Fitting a minibinder to the strands of a diatom GOLD domain protein

The site on this GOLD domain-containing protein from Bacillariophyta poses a mixed chemical problem. Its strands offer backbone groups that need hydrogen-bond partners, set among aromatic, aliphatic and charged side chains, and an 88-residue minibinder must accommodate them together. All structures and binding outcomes here are computed, not measured.

Target sequence: MTKEEKEQADSSSASATDEATYEPSLADEEAASAAALEEKAIAQAMQSADSSYVPSPSLLASEDPEPLLTQVDGPLLSTYEASKPSVYQAKAVPVALRSKFDVPIHITAGGSVVEFEIFTDKYDIAFGVTAEREEGVTIVRESARVESHLESVTGKFLVGSVPCALVFSFDNEYSWFREKRVSYTITVTPPKINNVVKGRRLRATKALEVVKGDIAEMEERHGAVNQEKISLEDEIKQMEKDLEEKKNALQEYNEEDQFLRRMRLTRKKQVHLLEERLENGWEDEKSEC

Starting binder sequence: MSKLVPELIKLQVIEVIDENRVKLRGKDGTIYDAQDIGFMVNDPKHAIYQLRRVDSDDPNDYFSIQADIDLSKFPGNIEIEVTRFRRR

Each mutant is built on and compared with the working design, the best binder so far. Mutations are always in the binder.

1. What does Ser64Lys do to the binder's affinity for the target? Prediction: It lowers it sharply. Ser64, on binder strand 5, hydrogen-bonds to the backbone of target Asp102 and rests against target Pro104. With lysine, no reliable binding arrangement emerges, suggesting that a long, charged side chain cannot replace a small hydroxyl so close to the target backbone. Serine stays.

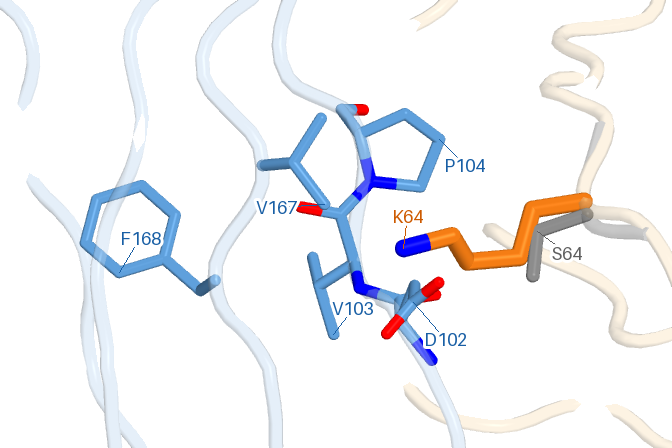
Ser64Lys overlaid on the earlier pose near target Asp102 and Pro104, with the old side chain gray, the new one orange and target residues blue. Dashes in these pictures mark polar contacts in a single prediction; the text counts only contacts that most of the models share.

2. Does binding survive Gln35Leu intact? Prediction: Yes, essentially unchanged. On binder strand 3, glutamine grazes target Pro94, and leucine only brushes that residue and target Val93. Binder Ile37 gains contact with target Val103, while binder Lys3 loses target Glu134. Position 35 seems too peripheral for added hydrophobicity to pay, and the mutation is dropped.

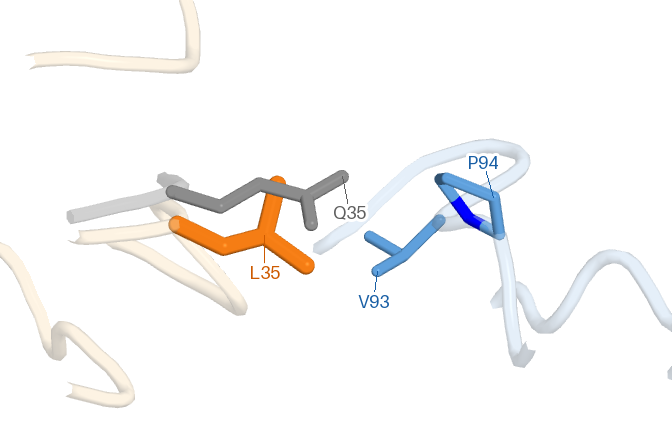
Gln35Leu beside target Val93 and Pro94.

3. Is binding preserved, improved or reduced following Gln50Asn? Prediction: Improved. Gln50, on binder strand 4, lies against target Phe101 and hydrogen-bonds to the backbone of target Lys100. Asparagine, one methylene shorter, keeps only the ring contact, and binder Asn42 also loses its bond to the backbone of target Pro85. These losses do not explain the gain, though the shorter amide may fit more easily. Gln50Asn enters the working design.

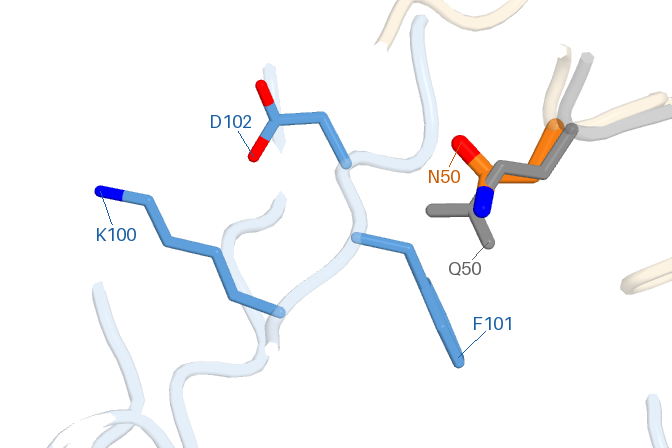
Gln50Asn beside target Lys100, Phe101 and Asp102.

4. How do Asn20Trp, Phe39Tyr and Ile69Phe together alter the interaction? Prediction: It is greatly diminished. On binder strand 3, Tyr39 retains the backbone hydrogen bond with target Gln89 but loses phenylalanine's packing against it. Binder loop positions 20 and 69 make no lasting target contact before or after, and binder Phe85 gains contact with target Pro104. The added hydroxyl or the bulky loop residues could be responsible. All three mutations are discarded.

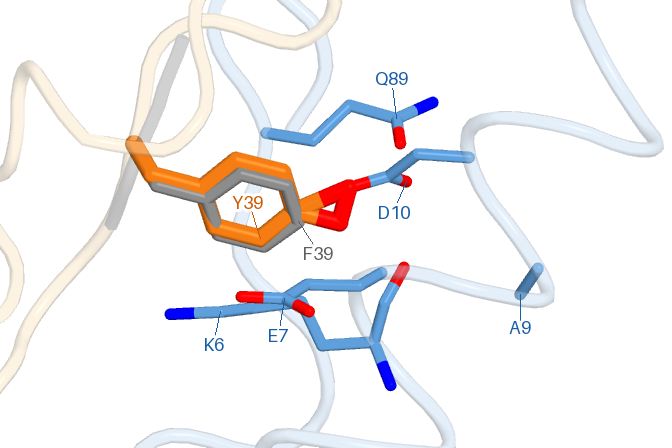
Phe39Tyr near target Lys6, Glu7, Asp10 and Gln89.

5. What does Met40Asn do to affinity? Prediction: It lowers it greatly. Met40, on binder strand 3, leans on target Tyr88, and the mutant has no dependable placement on the target. Flexible, polarizable methionine suits an aromatic face, and in this sequence context a short amide apparently cannot substitute. The working design is unchanged.

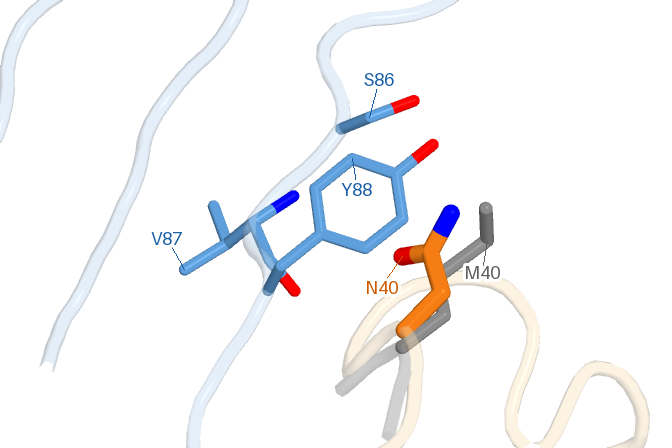
Met40Asn beside target Ser86, Val87 and Tyr88.

6. Does binding survive Met40Asn combined with Gln66His and Arg84Met? Prediction: Yes, and it improves. Binder Asn40 now sits against target Tyr88, as methionine does in the working design. On binder strand 5, His66 preserves glutamine's hydrogen bond to the backbone of target Pro104 and adds packing against the same tyrosine. Position 84, on binder strand 6, has no persistent target contact either way. Since Met40Asn alone is harmful, one or both companions must compensate, plausibly histidine through its ring contact. All three mutations are carried forward.

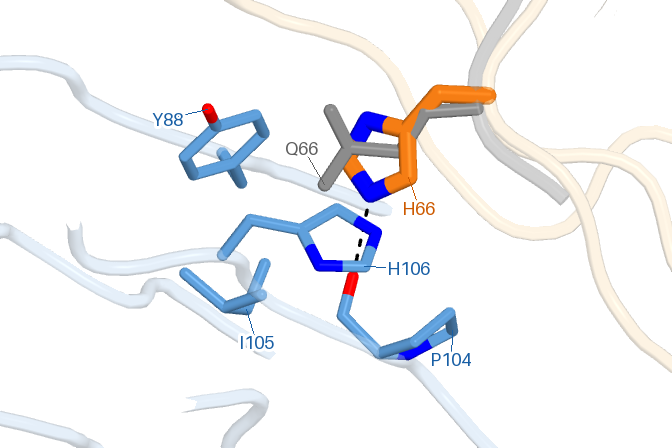
Gln66His among target Tyr88, Pro104, Ile105 and His106.

7. Is binding preserved, improved or reduced following Gln35His, Arg52Asn and Arg87Glu? Prediction: Preserved. Binder Gln35, which now hydrogen-bonds to the backbone of target Pro94, gives up that link. Also lost are binder Arg52's bonds to target Ser99 and the Lys100 backbone, and binder Arg87's faint contact with target Val137. None of the replacements engages steadily. However, binder Arg86 gains a salt bridge to target Glu132 and packing with target Val167, which may offset the losses. The mutant is set aside.

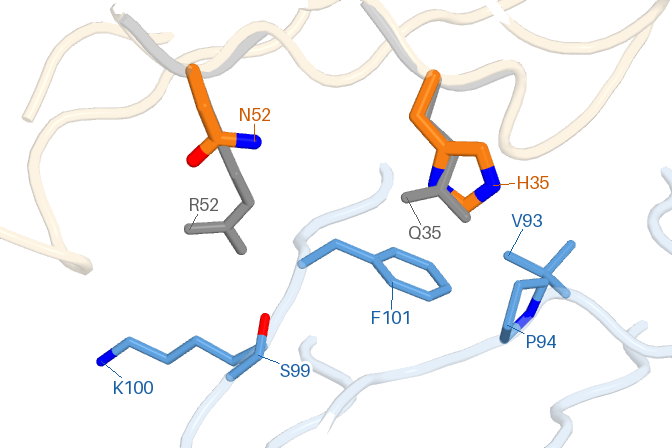
Arg52Asn and Gln35His with target Val93, Pro94, Ser99, Lys100 and Phe101.

8. How do Gly38Leu, Ala67Asn and Asp68Arg alter the interaction? Prediction: It is severely diminished. Gly38, on binder strand 3, lightly touches target Gln89, Ala90 and Tyr184, whereas binder Ala67 and Asp68, on strand 5, lack steady target partners. The mutant finds no convincing bound position. Leucine probably crowds a space suited to glycine, although its effect is not isolated. None is kept.

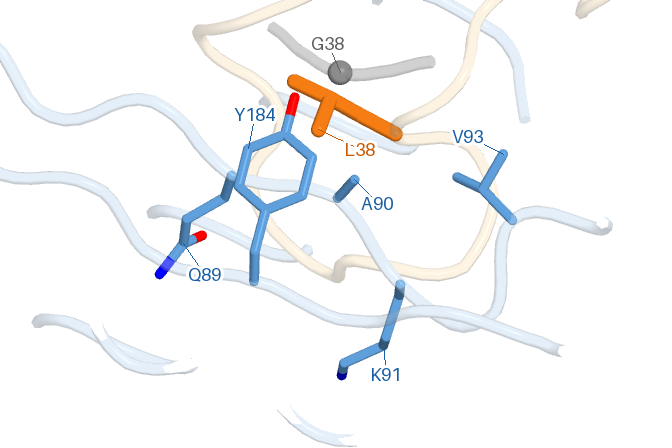
Gly38Leu overlaid on the earlier pose near target Gln89, Ala90 and Tyr184.

9. What does Glu19Asp do to affinity? Prediction: Nothing meaningful. This binder loop residue keeps its negative charge and has no lasting hold on the target at either length. Glutamate stays.

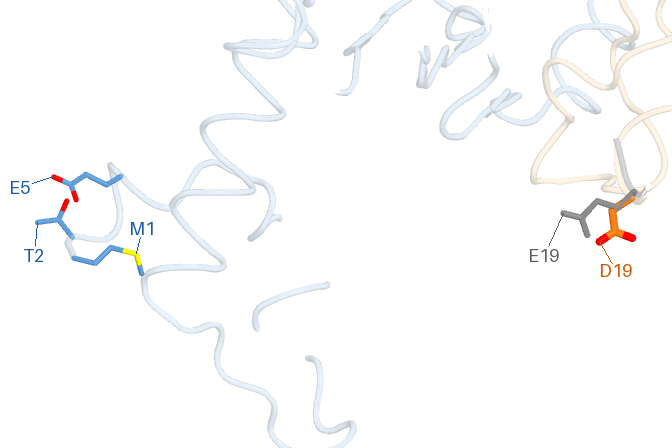
Glu19Asp with target Met1, Thr2 and Glu5.

10. Does binding survive Asn40Pro, Arg52Lys and Ile69Asn intact? Prediction: No, it weakens drastically. Beforehand, binder Asn40 contacts target Tyr88, binder Arg52 bonds to target Ser99 and Lys100, and binder Ile69 has no steady target partner. Afterward, no trustworthy complex forms. Proline, lacking a backbone NH, may distort strand 3 between two residues that pair with the target backbone, and lysine may not reproduce arginine's bonds. The causes cannot be separated, and the mutant is rejected.

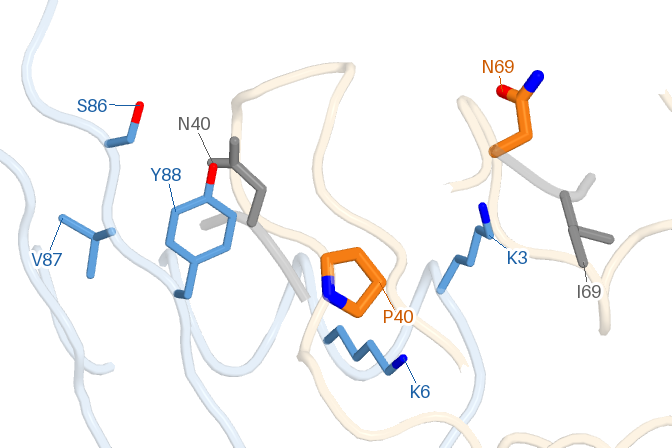
Asn40Pro and Ile69Asn overlaid on the earlier pose with target Lys3, Lys6, Val87 and Tyr88.

11. Is binding preserved, improved or reduced following Ile48Glu? Prediction: Greatly reduced. Ile48, on binder strand 4, makes glancing contacts with target Tyr88, Val103, Pro104, Ile105 and Tyr184. Glutamate leaves the binder without a well-defined placement, probably because burying a carboxylate in this largely nonpolar patch costs its hydration. Even light contacts can mark a demanding position. Isoleucine stays.

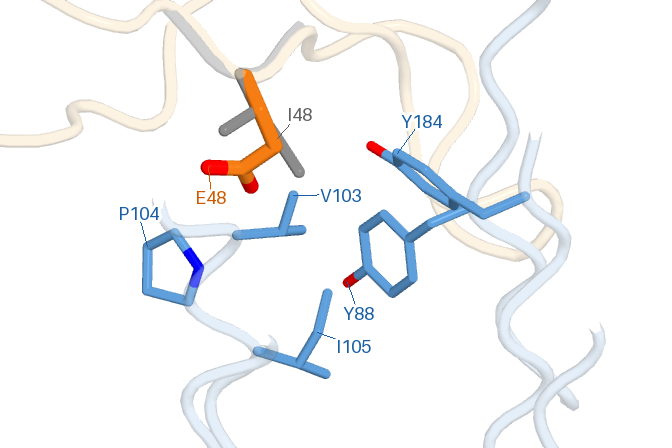
Ile48Glu overlaid on the earlier pose among target Tyr88, Val103, Pro104, Ile105 and Tyr184.

12. How does Tyr49Leu alter the interaction? Prediction: It is diminished. Neither residue, on binder strand 4, steadily touches the target, so contacts offer no explanation. Tyrosine may support the fold that positions its neighbors, and it is retained.

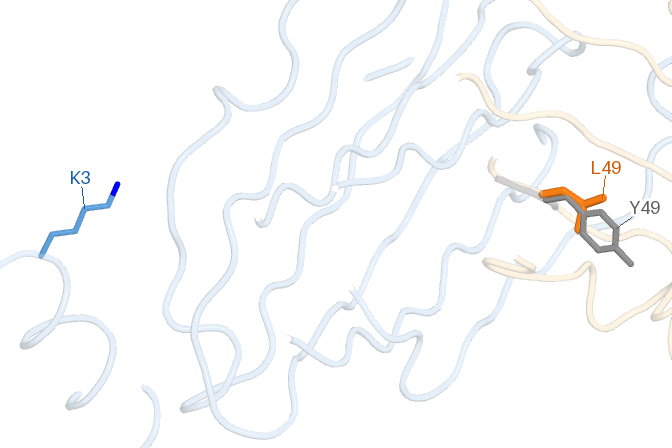
Tyr49Leu with target Lys3.

13. What does Pro6Ile do to affinity? Prediction: It raises it. On binder strand 1, proline has no lasting target contact, whereas isoleucine settles against target His106. That packing, perhaps with isoleucine's preference for strands, appears to outweigh two lost hydrogen bonds: binder Gln35 to the backbone of target Pro94, and binder Asn60 to target Lys100. Pro6Ile joins the working design.

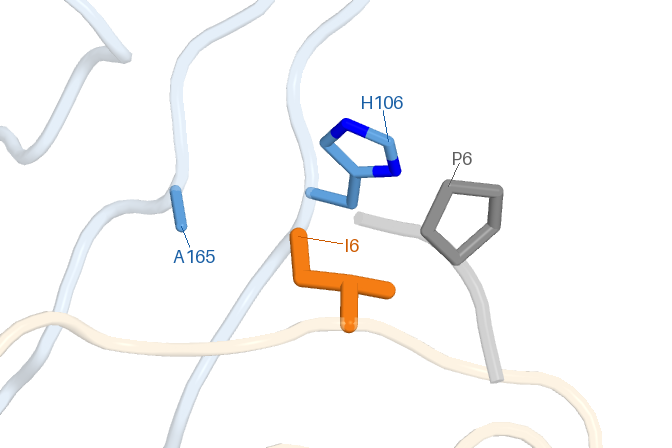
Pro6Ile near target His106 and Ala165, with the old binder overlaid on the new pose.

14. Does binding survive Asp36Ala, Phe39Val and Pro44Thr intact? Prediction: Yes, at about the same strength. On binder strand 3, either residue at position 36 skims target Val93, and Val39 loses packing against target Gln89 but keeps the backbone hydrogen bond. Binder loop position 44 remains without a steady partner. The same packing loss is therefore unlikely to explain mutant 4 by itself. These mutations are not adopted.

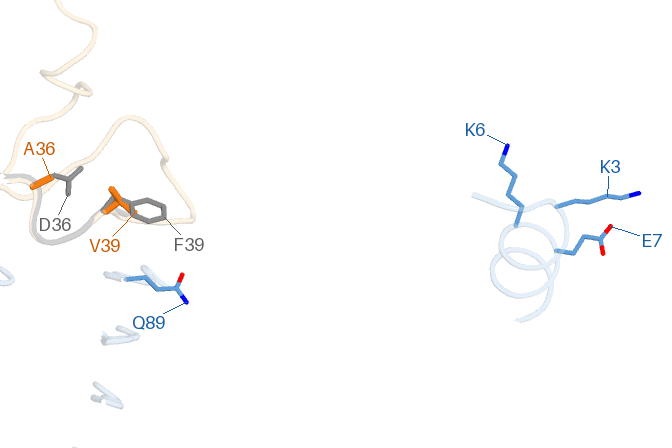
Phe39Val and Asp36Ala with target Lys3, Lys6, Glu7 and Gln89.

15. Is binding preserved, improved or reduced following Leu51Val? Prediction: Preserved. Neither side chain consistently reaches the target, and binder strand 4 apparently tolerates the smaller hydrophobic residue. Leucine stays.

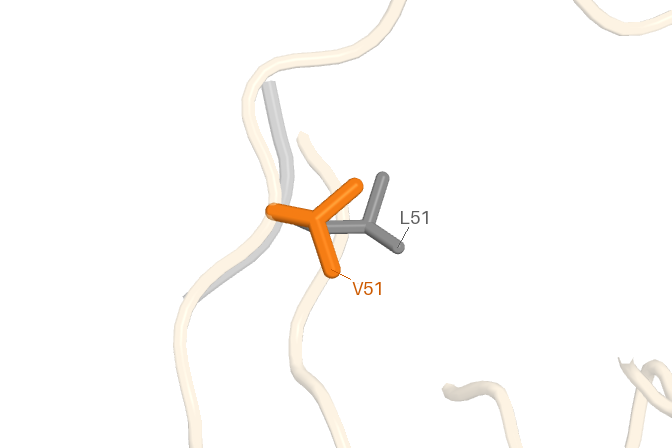
Leu51Val, with no target residue near enough to be drawn.

The best design is mutant 13, carrying Pro6Ile, Met40Asn, Gln50Asn, Gln66His and Arg84Met. It is predicted to bind far better than the starting design, with a confidently modelled interface.

Final binder sequence: MSKLVIELIKLQVIEVIDENRVKLRGKDGTIYDAQDIGFNVNDPKHAIYNLRRVDSDDPNDYFSIHADIDLSKFPGNIEIEVTMFRRR

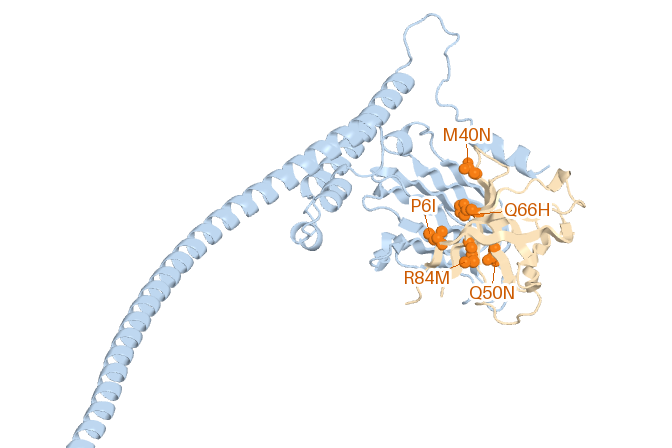
The final complex, with the target pale blue, the binder pale orange and side chains that differ from the start as orange spheres.

The predictions favor a binder that pairs its backbone at positions 39 and 41 with target Gln89 and Val87, then covers the target's rings. Binder Asn40, His66 and nonpolar Ile48 gather around target Tyr88, with Asn40 favored only alongside His66 and Met84. Binder Ile37 and the short amide of Asn50 meet target Phe101, while hydrophobic binder Ile6 and Phe85 meet target His106. Small, polar binder Ser64 and the nearby His66 supply hydrogen bonds to the target backbone. The polar links of binder Arg52 and Arg87 appear more negotiable.

The predictions disfavor charged replacements such as glutamate at binder position 48 or lysine at 64, and favor keeping binder Tyr49. Less certainly, because those mutations come in groups, they also argue against bulk at binder Gly38 and proline at position 40.